# Side-chain changes in an antibody Fv against an archaeal SWIM-type protein

The target was an archaeal SWIM-type domain-containing protein, possibly just one domain of it. The site was a stretch of strands and adjoining loops, with hydrophobic and charged side chains lying close together.

Target sequence: MRKGYTQIVLKEEEAKRIEQFIKSDKRFEGRTFSNAAKTILLEYIEYHDYLRRYGPFLKFIGAEGNLIFIYDHFIDRIVEVEVHDRMLYCRYHGNSECAHIGFCFAVPELYRVFNEKGFKQPKRIVEDEK

Starting Fv: VH: QVQLQQSGPGLVKPSGTLSLTCAVSGASISKLYKYSWVRQSPGRGLEWIGGILIGISIRYSPSLKSRVTMSVDQPKNQFSLHLTSVTAADTAVYYCARERNSDEYWGQGTLVTVSS VL: DIQLTQSPSSLSVSVGDRVTITCRASQAIDYGLAWYQQKPGKAPKLLLYAVSNLGSGVPSRFSGSGSGTDFTLTISSLQPEDFATYYCQHHSKYSFFGGGTKVEIK

Backbone model:
Amino acid sequence: MRKGYTQIVLKEEEAKRIEQFIKSDKRFEGRTFSNAAKTILLEYIEYHDYLRRYGPFLKFIGAEGNLIFIYDHFIDRIVEVEVHDRMLYCRYHGNSECAHIGFCFAVPELYRVFNEKGFKQPKRIVEDEK
Amino acid sequence: QVQLQQSGPGLVKPSGTLSLTCAVSGASISKLYKYSWVRQSPGRGLEWIGGILIGISIRYSPSLKSRVTMSVDQPKNQFSLHLTSVTAADTAVYYCARERNSDEYWGQGTLVTVSS
Amino acid sequence: DIQLTQSPSSLSVSVGDRVTITCRASQAIDYGLAWYQQKPGKAPKLLLYAVSNLGSGVPSRFSGSGSGTDFTLTISSLQPEDFATYYCQHHSKYSFFGGGTKVEIK
Repeated sequence: MRKGYTQIVLKEEEAKRIEQFIKSDKRFEGRTFSNAAKTILLEYIEYHDYLRRYGPFLKFIGAEGNLIFIYDHFIDRIVEVEVHDRMLYCRYHGNSECAHIGFCFAVPELYRVFNEKGFKQPKRIVEDEK
Repeated sequence: QVQLQQSGPGLVKPSGTLSLTCAVSGASISKLYKYSWVRQSPGRGLEWIGGILIGISIRYSPSLKSRVTMSVDQPKNQFSLHLTSVTAADTAVYYCARERNSDEYWGQGTLVTVSS
Repeated sequence: DIQLTQSPSSLSVSVGDRVTITCRASQAIDYGLAWYQQKPGKAPKLLLYAVSNLGSGVPSRFSGSGSGTDFTLTISSLQPEDFATYYCQHHSKYSFFGGGTKVEIK
């Protein structure tokens, strides 16, 4: 084992499922299995850290059409998040990578909207039992 | 088309109460927006007075909080400002505003003069 | 409380000039910084929010940058309609405005 590195072990079925997801996502085009899998895990950790750091200060207010409204206590303002096919866009930050975006995926009331726009959710993984 | 129309007396006696109302047309007052008051004077520039997010927060400027009250009348589609114990230092143009993200609408401004 | 210090307090400039206005905060601020334009007798108009995002209908010659305590509004090529007073604003639990920068014709 190389110094500063470690390994994880997957059942063949688990690896195939992860590989299928990786192949379906353009972000990972041209990436190795190990690189893409590591990216997915680190992105999940970063997403969880966003929720832990900012979640107490954000509140879902409502949704209308393709807009999600989030109260942000840090700025005492309502922020608009645009819903697109497979993408959320924060109108306040002008990107898709801020805490407002991460917070939306923790809001149960939005799961129907996400299904309609082709997002995948942890709940879908549980519901897709074979 | 959203418009904010201000009303209220332009002259207030010292130690009296300044009262202004902002009527919203073209949209309903709702919890999806922040409703704010700002004032401007030659000596003090722009000064935020306070804002209401219905059911979430009511915030007042620390320098004015002992004298200021804001309220919302949803049936009349209006929100209001009251500032008590006024002095000449409260002479300013007062603005109301509705805010969400970058979507802002401002009233026309009301000059309020505090004079005997 | 956060104090915002704008500099300069006024500018005398010509059409076509590159204009830079600075806003310094007394404490580091996160992302709640906006810029407003105001013409005489009019309400302020939102130009920029979240440091660098253009408000609705704002021309691309306006840009914003900065982080921490130092923030900048830039007009890349001043137009006749840009002669106005410009204010920075920090919004958090409370809101605070800078003292303003008057941009005048030379």

Nothing here rests on measured binding data, as every structure and effect was predicted. Numbering runs sequentially along each chain and follows no antibody scheme.

At the start, the heavy chain covered target Ile61, Phe69, Tyr71 and Ile78 and formed salt bridges with Asp76, Arg77 and Glu80. The light chain lay against target Ile75 and the loop around Tyr92. Each trial added mutations to the best design so far, called the working design.

## Trial 1: tyrosine in place of both heavy-chain Lys31 and Leu32

Set against the working design, the double-tyrosine variant was predicted to bind more weakly. Both CDR-H1 positions kept their contact with target Ile61, and Tyr32 still met Phe69 while adding a hydrogen bond to Glu64. Farther away, heavy-chain Asn101 rearranged its bonding to target Glu80 and left Arg91, which may have offset the local gain. The pair was dropped.

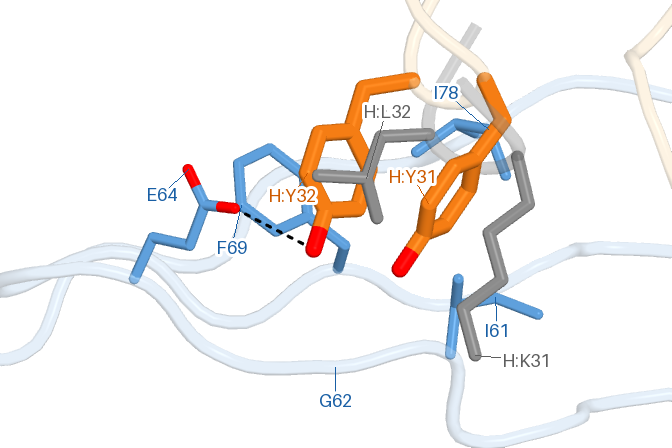
Tyrosines in place of heavy-chain Lys31 and Leu32, with old side chains gray, new ones orange, and target residues including Ile61, Glu64 and Phe69 blue. Each close-up shows one of several predicted models, with close polar atoms joined by dashes; the text follows the consensus of the predictions, so the two can differ.

## Trial 2: lysine in place of heavy-chain Asn101, threonine in place of light-chain His91

When this lysine and threonine entered the working design, predicted binding declined sharply. Asn101 in CDR-H3 had hydrogen-bonded to the target backbone at Ile78, Glu80 and Tyr92, while His91 in CDR-L3 had bonded to Arg77 and Tyr92. The variant could not be placed reliably and was discarded. Disruption of those bonds was a plausible cause.

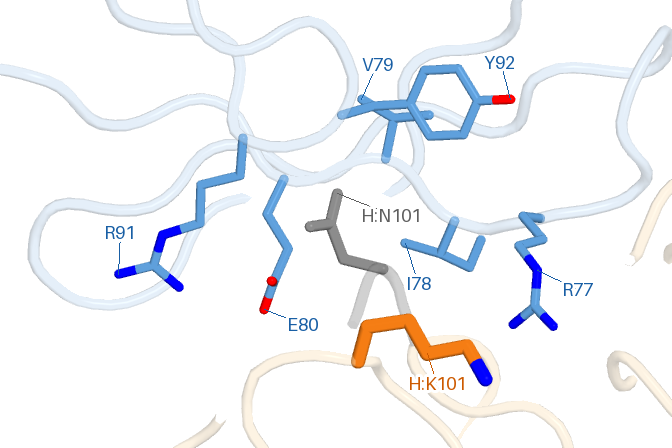
Lysine in place of heavy-chain Asn101, with target Ile78, Glu80 and Tyr92.

## Trial 3: histidine in place of heavy-chain Leu32, alanine in place of light-chain His91

The histidine and alanine variant was expected to bind much less strongly. Leu32 had rested on target Ile61 and Phe69, a greasy surface that may suit histidine poorly, and alanine could supply neither the ring nor the side-chain hydrogen bonds of His91. No dependable structure emerged to check either idea, and neither mutation was kept.

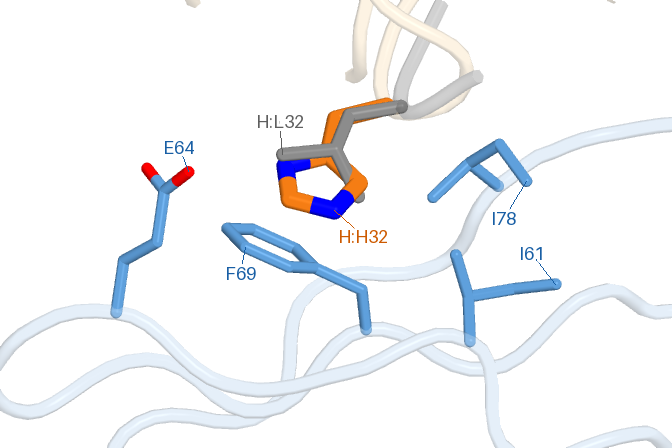
Histidine in place of heavy-chain Leu32, with target Ile61, Glu64 and Phe69.

## Trial 4: asparagine in place of heavy-chain Leu53, serine in place of heavy-chain Arg100

For this asparagine and serine, the prediction was a loss of affinity. In CDR-H2, Asn53 kept target Tyr71 and hydrogen-bonded to Asp76, but lost Ile78. Ser100 traded arginine's salt bridge with target Glu80 for a hydrogen bond and no longer reached Phe69 or Ile78. The new polar bonds apparently did not repay the lost hydrophobic cover, and the working design stood.

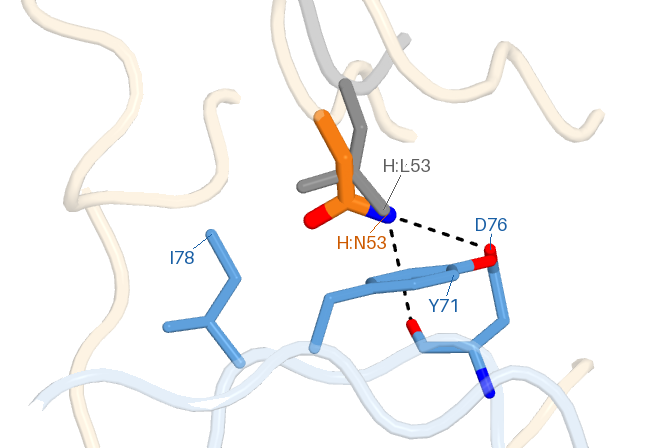
Asparagine in place of heavy-chain Leu53, with target Tyr71, Asp76 and Ile78.

## Trial 5: threonine in place of light-chain Tyr31, aspartate in place of light-chain Gly32

Compared with the working design, this CDR-L1 variant was modelled as the weaker binder. Tyr31 had hydrogen-bonded to target Asp72 and spanned Ile75, Tyr92 and His93, whereas the shorter threonine reached only His93. The new Asp32 leaned on target Ile75, while light-chain His91 lost that contact and its bond to Tyr92. Either mutation could have been responsible, and both were dropped.

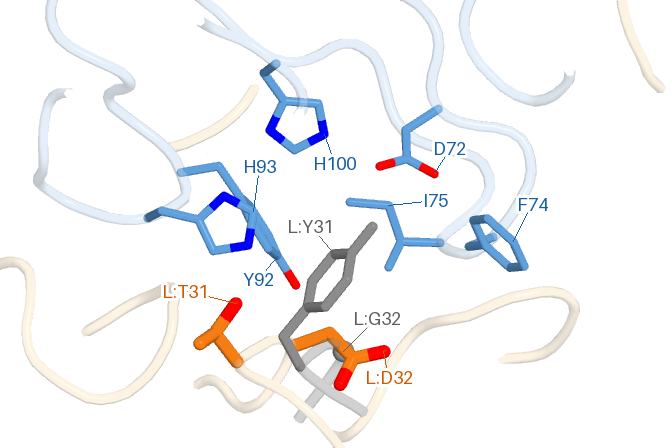
Threonine and aspartate in place of light-chain Tyr31 and Gly32, with target Asp72, Ile75, Tyr92 and His93.

## Trial 6: asparagine in place of light-chain Gly32, aspartate in place of light-chain Tyr49

With this asparagine and aspartate introduced, computed binding declined. Both engaged target Arg77, Asn32 through a hydrogen bond and Asp49 through a salt bridge. However, the framework tyrosine's contacts with target Tyr92 and the Arg91 backbone disappeared, and heavy-chain Lys34 let go of target Asp76. The new links seemed to come at the expense of existing ones, and the pair was set aside.

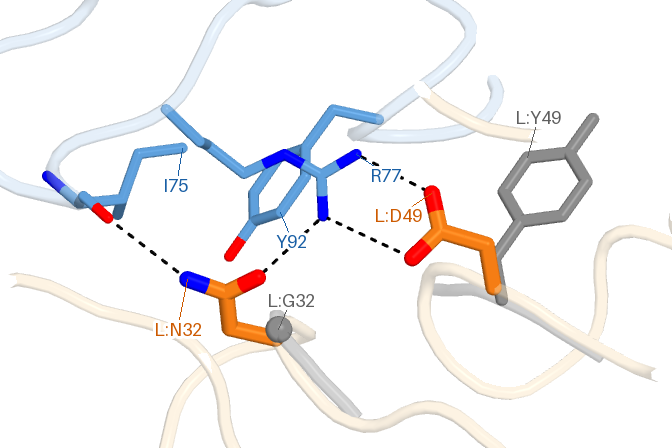
Asparagine and aspartate in place of light-chain Gly32 and Tyr49, with target Ile75, Arg77 and Tyr92 and the old binder overlaid on the new pose.

## Trial 7: glutamine in place of heavy-chain Leu53, phenylalanine in place of heavy-chain Arg100

The glutamine and phenylalanine variant was predicted to bind less strongly. Phe100 covered target Phe69, Ile78 and Glu80 as arginine had, but could not form the salt bridge. Gln53 left target Tyr71 and only grazed Ile78, and heavy-chain Asn101 lost its hold on Glu80. Lost charge pairing and looser packing may both have contributed, and neither mutation stayed.

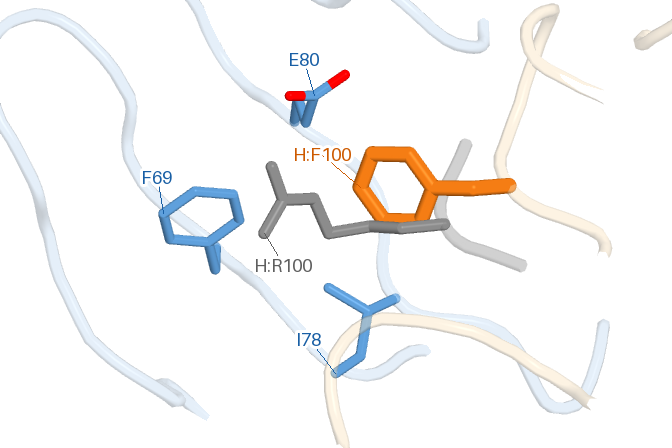
Phenylalanine in place of heavy-chain Arg100, with target Phe69, Ile78 and Glu80.

## Trial 8: glutamate in place of heavy-chain Leu53, leucine in place of light-chain Asn53

For this glutamate and leucine, the computed outcome was a large loss of affinity. No trustworthy binding arrangement was found, leaving only the old contacts as clues. Glutamate would have put a negative charge beside target Asp76 and Ile78, and leucine would have removed the CDR-L2 asparagine's hydrogen bond to the Tyr92 backbone. The variant was discarded.

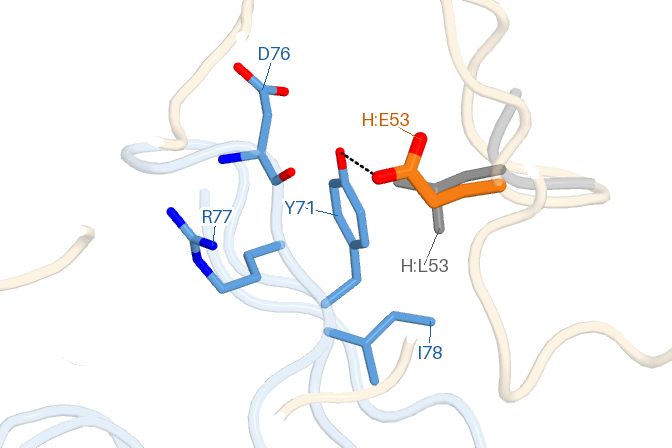
Glutamate in place of heavy-chain Leu53, with target Tyr71, Asp76 and Ile78.

## Trial 9: phenylalanine in place of heavy-chain Leu32, serine in place of light-chain Ala50

This variant and the working design were predicted to bind about equally. Phe32 retained target Ile61 and Phe69 and extended to Gly62. Ser50 stayed against target Tyr92 and added a hydrogen bond to its backbone. Preserving the old contacts probably made the pair tolerable, but it brought no clear benefit and was not adopted.

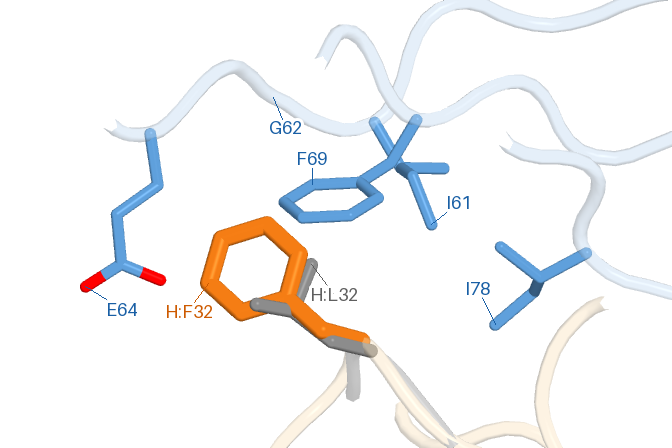
Phenylalanine in place of heavy-chain Leu32, with target Ile61, Gly62 and Phe69.

## Trial 10: phenylalanine in place of heavy-chain Leu53, valine in place of heavy-chain Arg59

When these CDR-H2 mutations went in, modelled binding fell. Phe53 kept leucine's partners and added target Arg77, although heavy-chain Ile56 came off Ile61. Short, uncharged Val59 merely brushed target Asp76, where arginine had made a salt bridge. That bridge was a likely cost, though the bulkier ring could also have mattered. Both mutations were dropped.

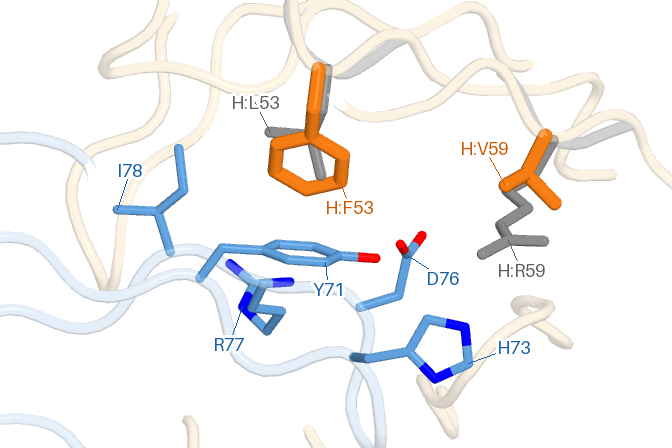
Phenylalanine and valine in place of heavy-chain Leu53 and Arg59, with target Tyr71, Asp76, Arg77 and Ile78.

## Trial 11: phenylalanine in place of heavy-chain Leu53, leucine in place of light-chain Gly32

The phenylalanine and leucine variant was expected to bind less strongly. Phe53 again added target Arg77, and the leucine settled against Phe74, Ile75 and Tyr92, where glycine had made little contact. Neighbouring light-chain Tyr31, however, lost its bonds to target Asp72 and Tyr92 and its contact with Ile75. The added bulk may have displaced a useful neighbour, and the working design stood.

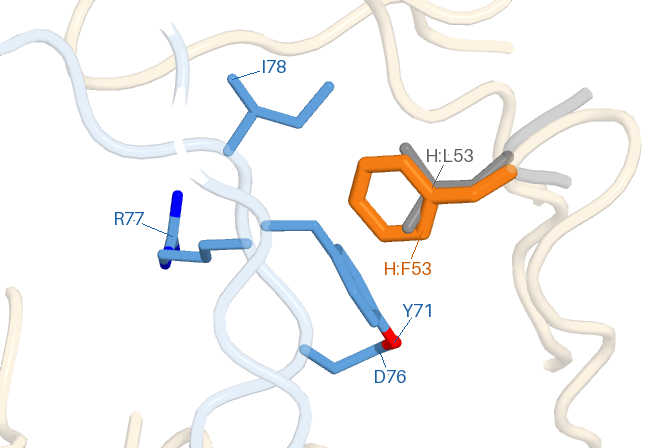
Phenylalanine in place of heavy-chain Leu53, with target Tyr71, Arg77 and Ile78.

## Trial 12: serine in place of heavy-chain Tyr33, phenylalanine in place of light-chain His91

For this serine and phenylalanine, the predicted result was lower affinity. Phe91 lay against target Ile75, Arg77 and Tyr92 without histidine's hydrogen bonds. Tyr33 had only skimmed target Ile78, and serine made no consistent contact. Heavy-chain Arg100 also slipped off target Phe69 and Ile78, so the tyrosine may have been supporting CDR-H3. Neither mutation was kept.

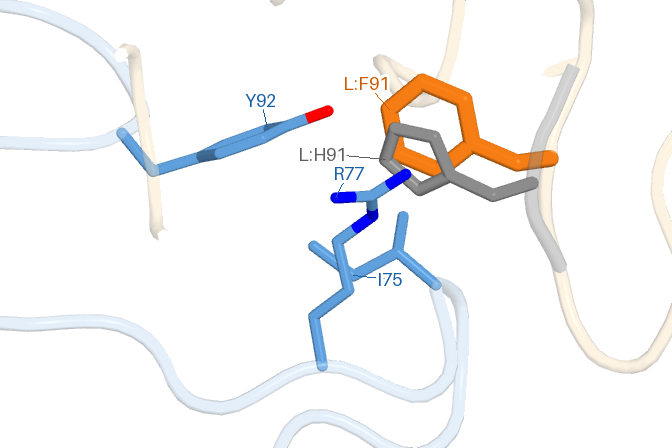
Phenylalanine in place of light-chain His91, with target Ile75, Arg77 and Tyr92.

## Trial 13: glycine in place of heavy-chain Arg59, threonine in place of heavy-chain Arg100

Against the working design, the glycine and threonine variant was computed to bind far more weakly. The arginines had paired with target Asp76 and Glu80 respectively, and neither replacement offered their charge or reach. Losing both anchors probably explained the drop, although the modelled complex was too uncertain to show it. The variant was discarded.

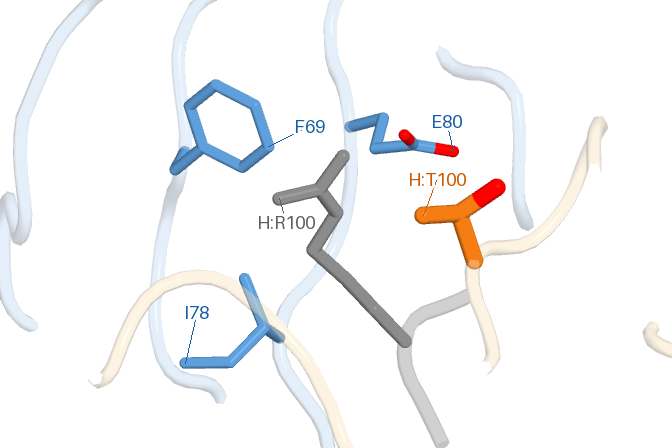
Threonine in place of heavy-chain Arg100, with target Phe69, Ile78 and Glu80.

## Trial 14: glycine in place of light-chain Ser92, glutamate in place of light-chain Ser95

When these CDR-L3 mutations were introduced, predicted binding improved. Position 92 remained at the fringe of target Phe74, Ile75 and Asp76. Glu95 turned a glancing contact with target Arg77 into a salt bridge, which plausibly outweighed sitting near the like-charged Asp76, though glycine may also have helped. Heavy-chain Arg59 gained packing against target Asp76, and light-chain Tyr31 gained it against Asp72 while losing its backbone bond to Tyr92. Both mutations joined the working design.

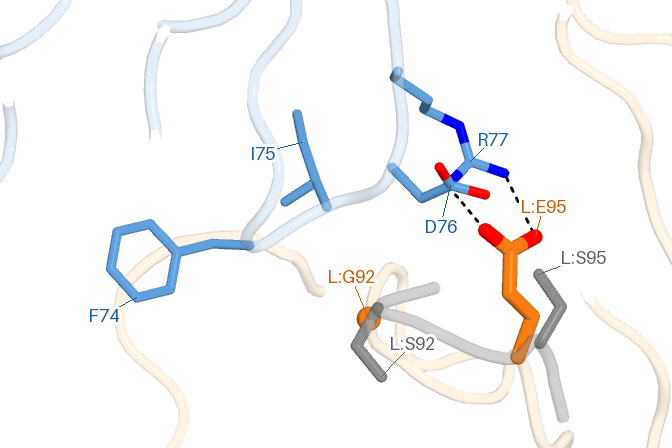
Glycine and glutamate in place of light-chain Ser92 and Ser95, with target Phe74, Ile75, Asp76 and Arg77.

## Trial 15: glutamine in place of heavy-chain Arg59, arginine in place of light-chain Tyr31

This variant was expected to bind much less strongly than the updated working design. Arg59 had been bonding to target Tyr71 and His73 as well as Asp76, while glutamine held none of them. Arg31 kept target Tyr92 but gave up tyrosine's contacts with Asp72, Ile75, His93 and His100. The Fv shifted on the target, and heavy-chain Lys34 also lost Asp76. The pair was dropped.

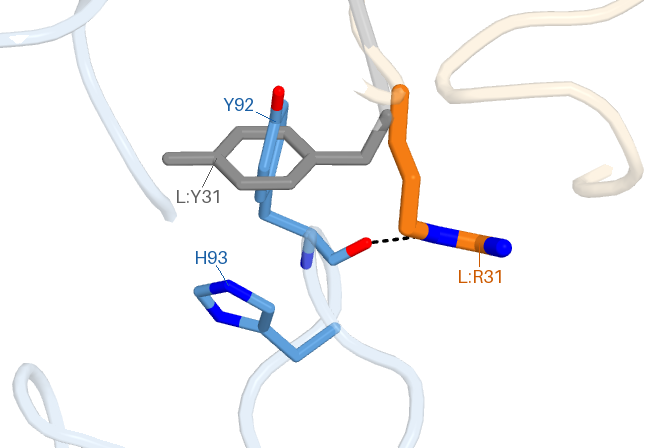
Arginine in place of light-chain Tyr31, with target Tyr92 and His93 and the old binder overlaid on the new pose.

## Trial 16: isoleucine in place of heavy-chain Leu53, arginine in place of light-chain Asn53

For this isoleucine and arginine, the prediction was a gain of affinity. Ile53 stayed on target Tyr71 and Ile78 but no longer pressed against charged Asp76. Arg53 preserved asparagine's bonds to the target backbone at Arg91 and Tyr92 and stretched over His93 and Gly94. Elsewhere, heavy-chain Ser57 gained contact with target Tyr71, and light-chain His91 lost its bond to Tyr92. A cleaner hydrophobic fit or the longer reach could have explained the gain, and both mutations were kept.

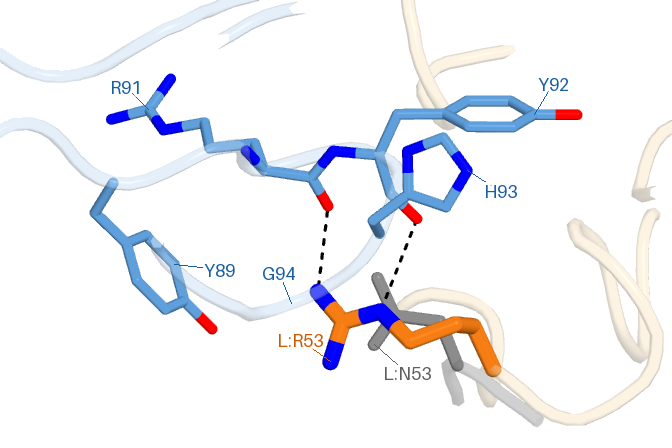
Arginine in place of light-chain Asn53, with target Arg91, Tyr92, His93 and Gly94.

## The resulting design

The best design combined the mutations of trials 14 and 16. It was predicted to bind far better than the starting Fv, with moderate confidence in the modelled interface.

Final Fv: VH: QVQLQQSGPGLVKPSGTLSLTCAVSGASISKLYKYSWVRQSPGRGLEWIGGIIIGISIRYSPSLKSRVTMSVDQPKNQFSLHLTSVTAADTAVYYCARERNSDEYWGQGTLVTVSS VL: DIQLTQSPSSLSVSVGDRVTITCRASQAIDYGLAWYQQKPGKAPKLLLYAVSRLGSGVPSRFSGSGSGTDFTLTISSLQPEDFATYYCQHHGKYEFFGGGTKVEIK

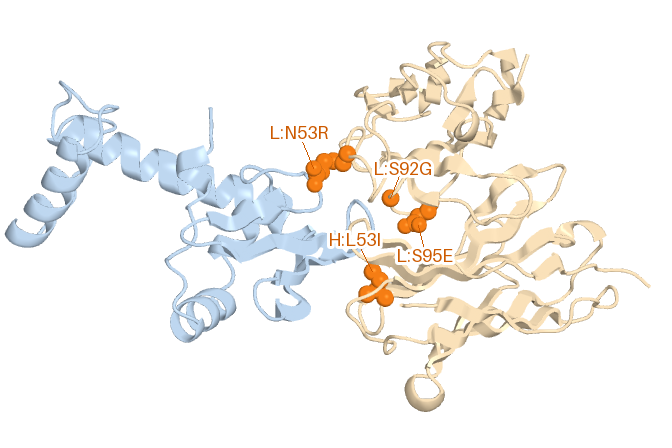
The whole final complex, with the target pale blue, the binder pale orange and side chains that differ from the start as orange spheres.

## What this target wants from a binder

Mutations always came in pairs, so preferences at single positions are inferences. The predictions favored matching the target's charges: heavy-chain Lys34 and Arg59 against Asp76, heavy-chain Arg100 against Glu80, and heavy-chain Glu99 with light-chain Glu95 against Arg77. Heavy-chain Asn101 supplied a compact polar link to the target backbone.

Over the hydrophobic strand surface, they favored leucine or phenylalanine at heavy-chain position 32 and a medium-sized aliphatic residue at heavy-chain position 53. Around target Ile75 and Tyr92, they favored light-chain tyrosines at 31 and 49, histidine at 91, and a long hydrogen-bond donor such as arginine at 53.

They argued against replacing heavy-chain Arg59 or Arg100, putting polar or aromatic residues at heavy-chain position 53, and enlarging light-chain Gly32. New contacts tended to pay off only when the existing salt bridges and hydrophobic cover survived.